The target is a SnoaL-like polyketide cyclase from Actinomycetes.

Target sequence: MSDDITRLVGAWKALWNGDFGDVDELIAPDVRVHAALADGGDGSAIDDAKAMTGWVAQLRGPLPDLVFDIEVGPIVQDDLLALRWRATGTYGGGFPGAGAPVGTPVDFTGVDLLRVRDGQIVEYWLNSDMLLLLTQLCVQPTEPSAI

Starting minibinder: HRRRRRRRRRRLRRQLDALEYVERRFARRIRELERTLRRYERELRRARRYGDGGGGAVAAAAAKVDAARRRLEYLRNVRKNIRYQKREVEAALA

The predicted pose of the binder on its target:
């Protein structure tokens, strides 16, 4: 694995672990994000480094000790890089609709697919197992109207 | 020691600057959604007053109000959590 890829993966992991010090160097100015977001969005509003920082800060708010680790990868082909990660932490409160008490452990996984150009991330596809997280936090869907 | 401490402080200041920018963006989103919610609430009142008795228009308007309220609560919680993260960085800079 090249030193450039090692550095990029390290900076990416650091970002998701709450270190924003290199975000402007890591994230391309017109990054495209594809993700199913908790608010129903598709990621398209996450279109620069500052929006990326906001997304990470949003996730880490209720999970202030969340730690992302790489389980598999990087897998590299051409300008694409894939990672399987695992995130572990403790619920700190403040997630809307959560029934779990503060202190509840969380443990969930996902896959990142990253397109890299000129040492920066230009495109990001996220598939995460958010059902695990929402289940662990006891977030209940709005019950459909019983007719 | 002194050079490492300076690099650490510069990194923390960049992180604080990023959090301040993000907080301002969420504050703007909250204000925009508050305006949208007020508009949806007026639409719901109008549907209740002048809508037909079928309930479809009232139900549609009520759903928009409920969705906007849930989203507003979420954004306010996010902003609160960003402020908490800022305080931690500020403490590390002190």
């Amino acid at each position: 694995m090249s030193d450039d890829i090692t550095r990029l993966v390290g900076a990416w992991k650091a970002l998701w672990n709450g270190d924003f010090g290199d975000v402007d160097e890591l994230i391309a100015p017109d990054v495209r994000v594809h993700a199913a977001l908790a608010d129903g969005g598709d990621g398209s509003a996450i279109d620069d480094a500052k929006a990326m920082t906001g997304w990470v800060a949003q996730l880490r708010g209720p999970l202030p000790d969340l730690v992302f680790d790489i389980e598999v990868g990087p897998i590299v082909q051409d300008d694409l890089l894939a990672l399987r990660w695992r995130a572990t932490g403790t619920y700190g409160g403040g997630f809307p609709g959560a029934g779990a008490p503060v202190g509840t452990p969380v443990d969930f996984t996902g896959v990142d697919l990253l397109r890299v150009r000129d040492g920066q991330i230009v495109e990001y596809w996220l598939n995460s197992d958010m059902l695990l997280l929402l289940t662990q936090l006891c977030v209940q869907p709005t019950e459909p109207s019983a007719i | 020691h002194r050079r490492r401490r300076r690099r650490r402080r510069r990194r923390l200041r960049r992180q604080l600057d990023a959090l301040e920018y993000v907080e301002r963006r969420f504050a703007r989103r909250i204000r925009e959604l508050e305006r949208t919610l007020r508009r949806y609430e007026r639409e719901l009142r109008r549907a209740r007053r002048y809508g037909d008795g079928g309930g479809g228009a009232v139900a549609a308007a009520a759903a928009k109000v409920d969705a906007a309220r849930r989203r507003l609560e979420y954004l306010r919680n996010v902003r609160k959590n960003i402020r908490y993260q800022k305080r931690e960085v500020e403490a590390a800079l002190a």

All structures and outcomes here are computed predictions, and none has been confirmed by experiment.

## Design 1: Along helix 1

L19Q+Y21S+F26L+R29I is predicted to be deleterious, so the starting design remains the incumbent. Originally, binder Leu19 rests on target Phe20, Tyr21 on target Lys50, and Phe26 on target Gly54 and Gln58, while Arg29 grazes that same glutamine. The variant cannot be placed reliably. Reduced nonpolar packing is a plausible cause, but no single mutation can be blamed.

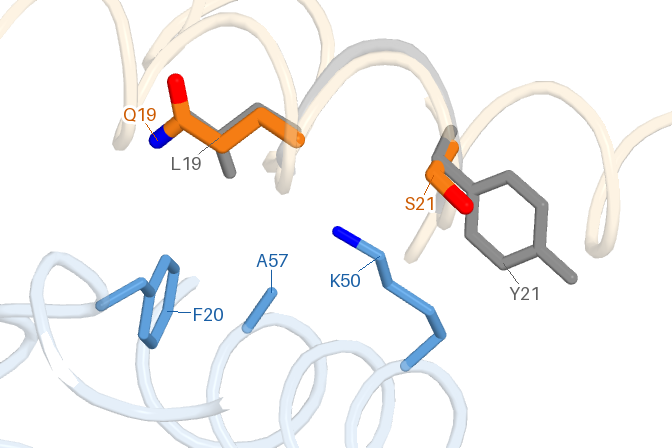
L19Q+Y21S laid onto the earlier pose near target Phe20, Lys50 and Ala57, with old side chains gray, new ones orange and target residues blue. Here and below, any dashes link polar atoms that lie close in one sampled model; only those that persist from model to model count as bonds in the text.

## Design 2: Both helices

R25E+E41K+N81G+Y84L is predicted to be beneficial and becomes the incumbent. Binder Arg25 gives up its salt bridge to target Asp48 and its packing on target Ala51, and binder position 81 leaves target Gly61. Elsewhere, binder Val22 loses target Gly54, and binder Arg71 loses its salt bridge to target Asp39. None of the new residues touches the target consistently, so the contacts do not explain the gain.

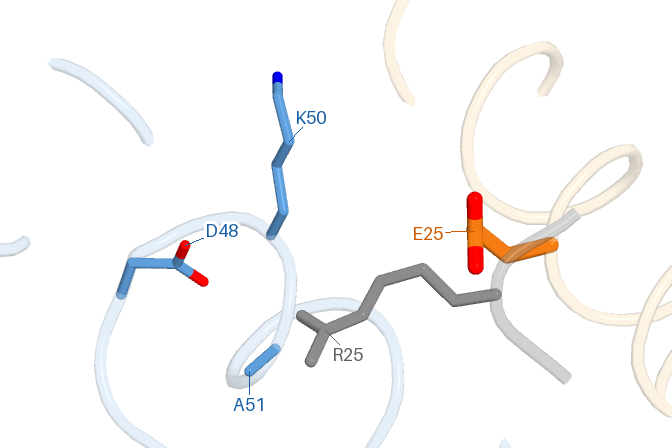
R25E beside target Asp48, Lys50 and Ala51.

## Design 3: Positions 73 and 74

E73N+Y74F is predicted to be advantageous, and both mutations carry forward. Binder Phe74 lacks the tyrosine's hydrogen bond to the backbone of target Gln58, but still packs against target Gln58, Pro62 and Pro96. Binder position 73 only brushes target Gly94, before and after. A less polar ring may suit the prolines, though removing the neighboring charge could also matter.

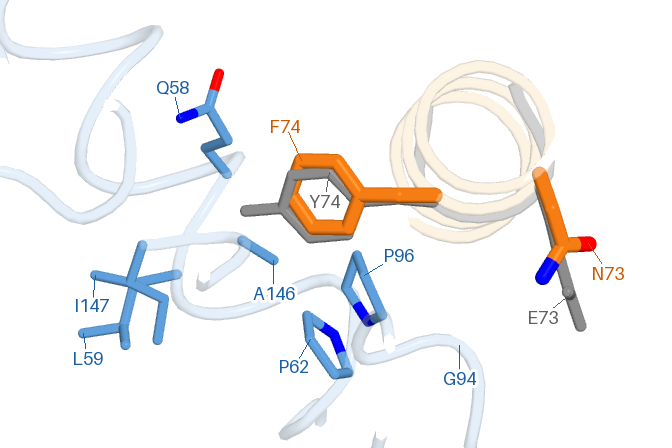
E73N+Y74F with target Gln58, Pro62, Gly94 and Pro96.

## Design 4: Histidine at 77

N77H is predicted to be beneficial and joins the incumbent. Where the binder's asparagine scarcely reached target Gly94, histidine lies against both Gly93 and Gly94. Glycines leave their backbone accessible, and the larger side chain probably covers this loop better.

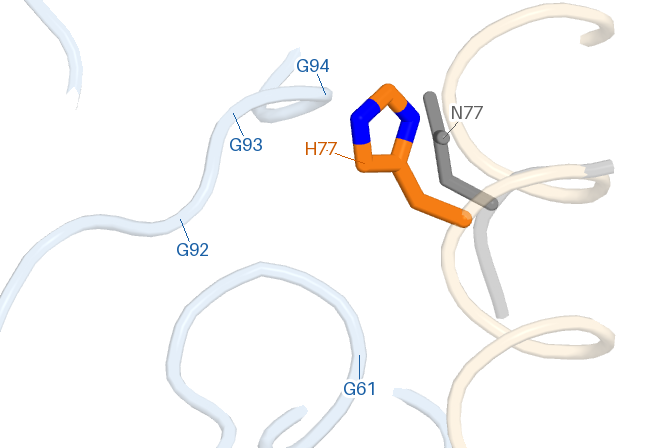
N77H near target Gly61, Gly92, Gly93 and Gly94.

## Design 5: Two glutamines

Q15S+Q85Y is predicted to be severely damaging and is dropped. Both binder glutamines hydrogen-bond to the backbone of target Gly18, and Gln15 also packs against target Asp19 and Phe20. In the variant, Ser15 merely skims this loop and Tyr85 finds no stable contact. Losing the backbone hydrogen bonds is a likely cause.

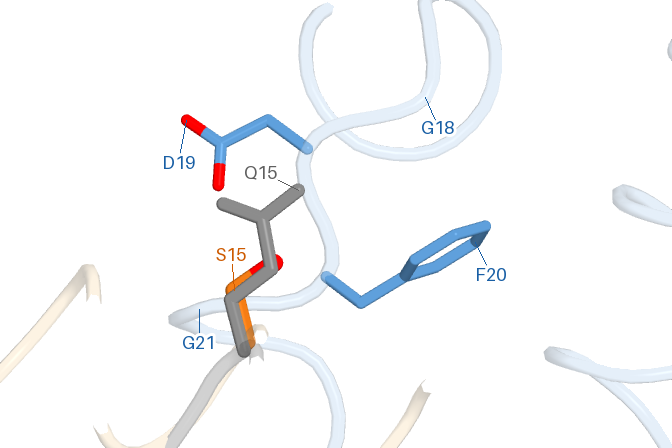
Q15S beside target Gly18, Asp19, Phe20 and Gly21.

## Design 6: Methionine at 77

The prediction for H77M is neutral, so histidine stays. Methionine keeps contact with target Gly93 and trades Gly94 for Gly61. This suggests that reaching the glycine-rich surface matters more than having a ring.

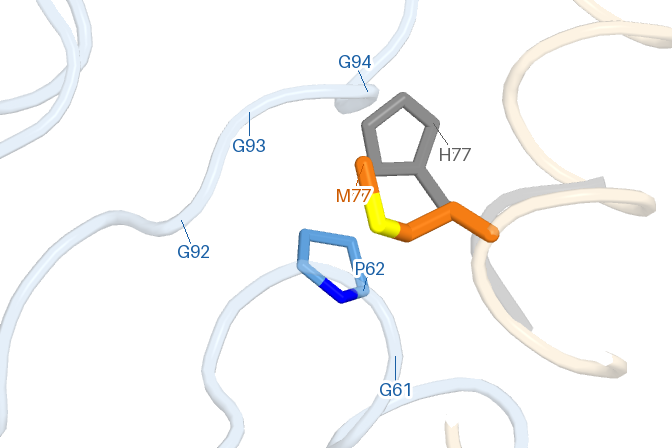
H77M with target Gly61, Gly93 and Gly94.

## Design 7: Tyrosine at 78

V78Y is predicted to be strongly deleterious, and the incumbent stands. Binder Val78 sits against target Ala57 and Gln58, whereas the variant has no dependable modelled position. Tyrosine may simply be too large for the space against this target helix.

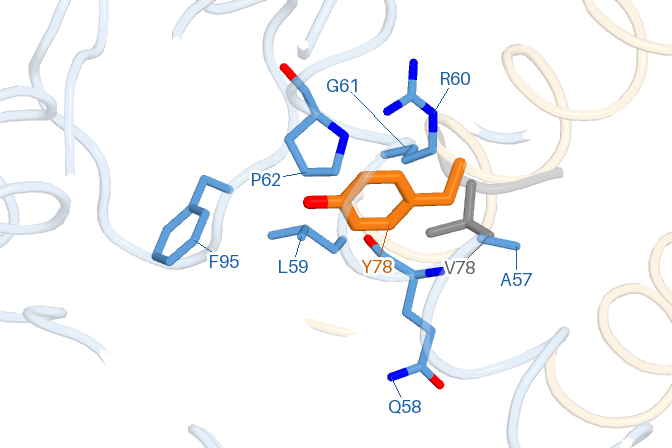
V78Y laid onto the earlier pose near target Ala57, Gln58, Gly61 and Pro62.

## Design 8: Positions 14, 15, 19 and 26

R14Q+Q15K+L19V+F26L is predicted to be highly damaging and is discarded. In the incumbent, Arg14 forms a salt bridge with target Asp22 and a hydrogen bond to the backbone of target Gly21. Binder Gln15 and Leu19 hold the same loop, while Phe26 meets target Gly54 and Gln58. The variant's placement is uncertain, perhaps because polar anchors and nonpolar packing are disturbed together.

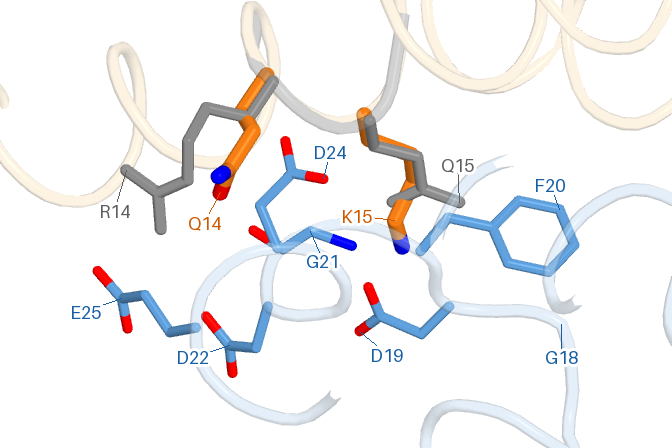
R14Q+Q15K laid onto the earlier pose beside target Gly18 through Asp22.

## Design 9: Positions 64 and 70

K64W+R70S is predicted to be tolerated, but brings no gain and is not kept. Binder position 64 makes no lasting contact with either side chain. Binder Arg70 leans on target Pro96, whereas serine only grazes target Gly94, Pro96 and Gly97, so the arginine's packing appears dispensable.

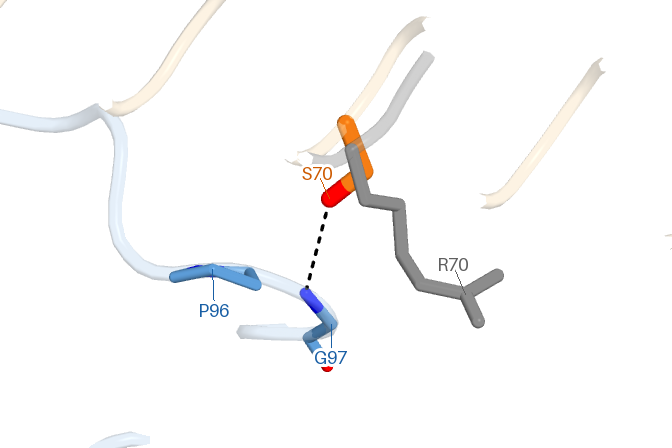
R70S near target Pro96 and Gly97.

## Design 10: Positions 15 and 78

The prediction for Q15Y+V78N is strongly deleterious, leaving the incumbent in place. No reliable complex emerges. Tyrosine may fail to reproduce binder Gln15's hydrogen bond to target Gly18, and asparagine puts a polar amide where valine met target Ala57 and Gln58. Either change could be responsible.

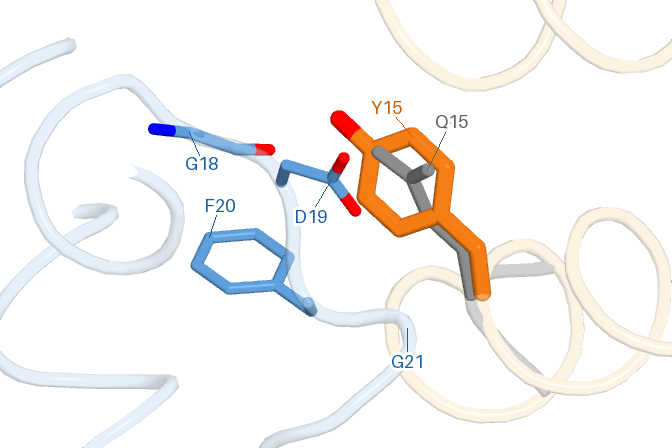
Q15Y laid onto the earlier pose beside target Gly18 through Gly21.

## Design 11: Serine at 78

V78S is predicted to be damaging, so valine stays. Serine still touches target Gln58 and even adds a hydrogen bond to its backbone, but loses target Ala57. New packing by binder Val22 and Phe26 does not make up the difference. Together with the tyrosine and asparagine variants, this suggests that position 78 needs a compact, nonpolar side chain.

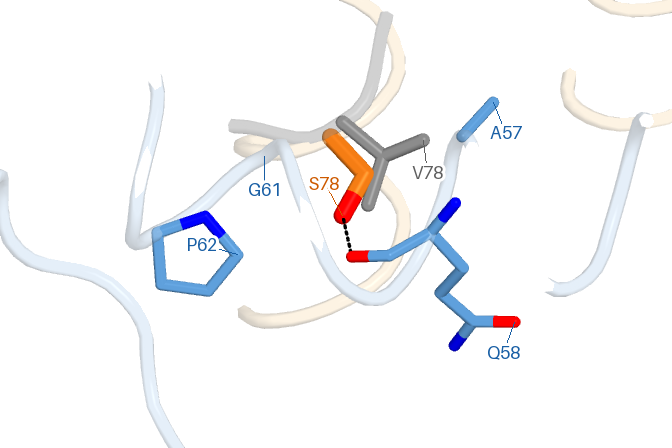
V78S with target Ala57, Gln58, Gly61 and Pro62.

## Design 12: Leucines and phenylalanines

Q15L+L19F+R29L+R70F is predicted to be severely deleterious and is set aside. Leucine side chains cannot make the hydrogen bonds from binder Gln15 to target Gly18 or from binder Arg29 to target Gln58. The phenylalanines replace residues resting on target Phe20 and Pro96. Without a trustworthy pose, lost hydrogen bonds and crowding remain only possible explanations.

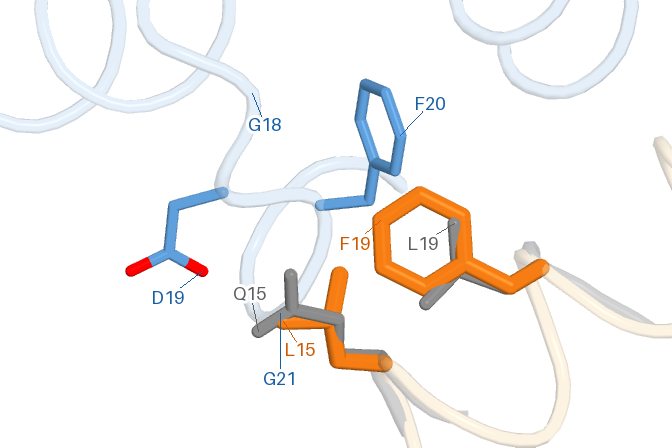
Q15L+L19F laid onto the earlier pose near target Gly18, Asp19, Phe20 and Gly21.

## Design 13: Hydroxyl side chains

For R14Y+F26T+R71S+H77S, the predicted effect is very damaging, and the incumbent holds. The mutations remove the charge that pairs with target Asp22 and the rings that cover target Gly54, Gln58, Gly93 and Gly94. Binder Arg71 had only a glancing contact to lose. The variant cannot be positioned with confidence, possibly because several parts of the interface suffer at once.

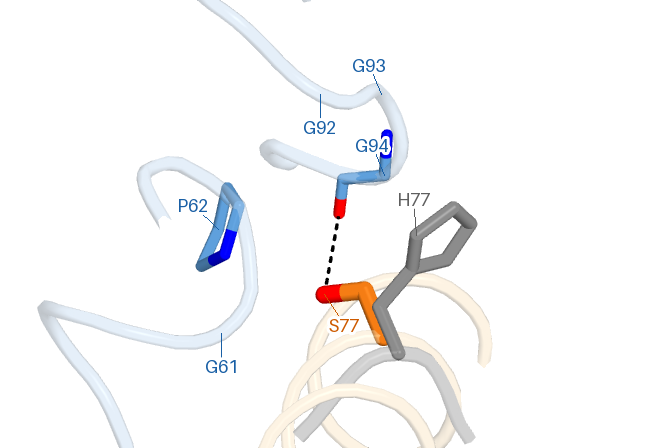
H77S near target Gly61, Pro62, Gly93 and Gly94.

## Design 14: Positions 11, 14, 19 and 22

R11E+R14Q+L19E+V22S is predicted to be highly deleterious and goes no further. The incumbent's Arg11 forms salt bridges with target Asp19 and Asp22, and its Arg14 also pairs with Asp22. Binder Leu19 and Val22 touch target Phe20 and Thr53, respectively. The new complex is too uncertain to interpret, but glutamates near this acidic loop would be expected to repel it, and nonpolar packing is probably lost too.

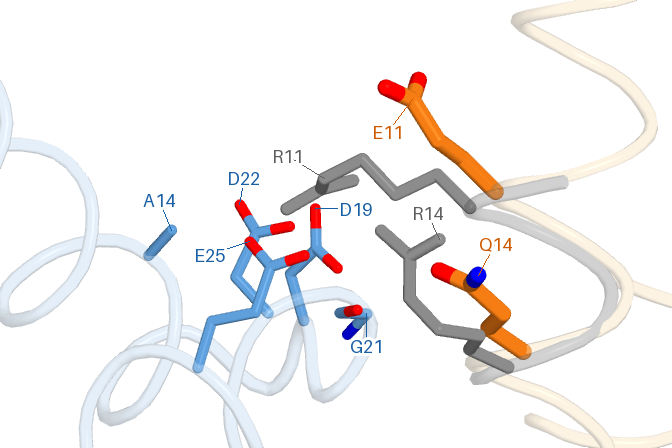
R11E+R14Q laid onto the earlier pose near target Asp19, Gly21, Asp22 and Glu25.

## Design 15: Leucine at 22

V22L is predicted to be advantageous and gives a new incumbent. Leucine keeps valine's contact with target Thr53 and extends to target Phe20, which binder Ala18 now touches as well. Fuller packing around this aromatic ring seems to outweigh the loss of binder Arg29's hydrogen bond to target Gln58.

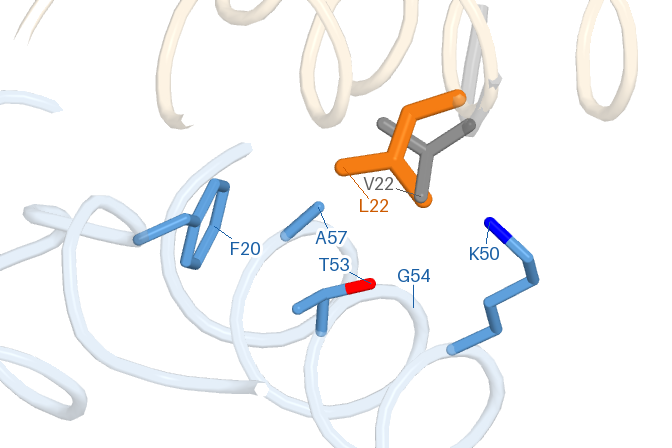
V22L with target Phe20, Lys50, Thr53, Gly54 and Ala57.

## Design 16: Histidine at 14

R14H is predicted to be neutral, and arginine is retained. Histidine rests against target Gly21, giving up the hydrogen bond to its backbone and the salt bridge to target Asp22. Those interactions therefore look replaceable, a reason not to blame position 14 alone for the earlier combined losses.

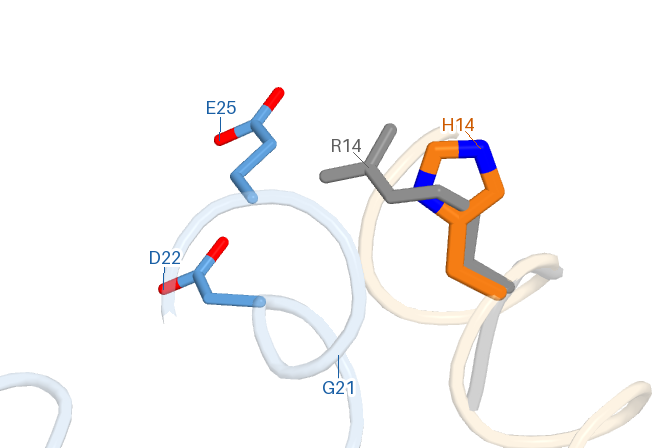
R14H beside target Gly21, Asp22 and Glu25.

## What the target wants

The best design combines V22L+R25E+E41K+E73N+Y74F+N77H+N81G+Y84L. It is predicted to be far better than the start, with a confidently modelled interface.

Final minibinder: HRRRRRRRRRRLRRQLDALEYLEREFARRIRELERTLRRYKRELRRARRYGDGGGGAVAAAAAKVDAARRRLNFLRHVRKGIRLQKREVEAALA

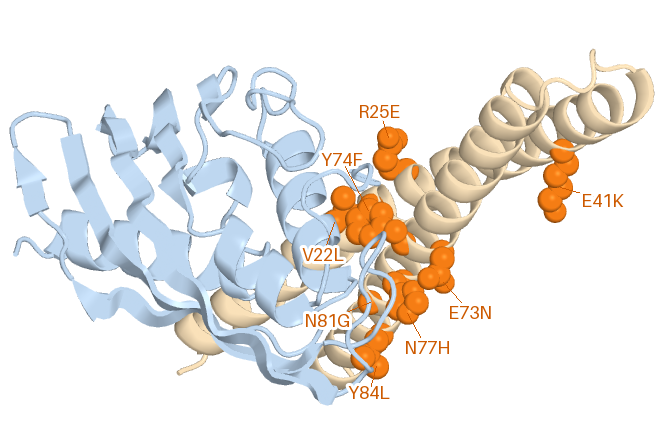
The final complex, with the target pale blue, the binder pale orange and side chains that differ from the start as orange spheres.

At the target's acidic loop, from Gly18 to Asp22, the predictions favor designs that keep binder Arg11 for salt bridges and Gln15 and Gln85 for backbone hydrogen bonds, although none was changed alone. Binder position 14 accepts arginine or histidine. Target Phe20 is best met by nonpolar side chains at binder positions 18, 19 and 22, with leucine preferred over valine at 22.

Around target Ala57 and Gln58, the favored designs retain binder Phe26 and a compact, nonpolar Val78. They cover the target's nearby prolines and glycines with an aromatic ring at binder position 74 and histidine or methionine at 77.

The predictions argue against bulky or polar residues at binder position 78. They also disfavor combinations that replace Gln15, shrink Phe26 or bring negative charge toward the target's acidic loop.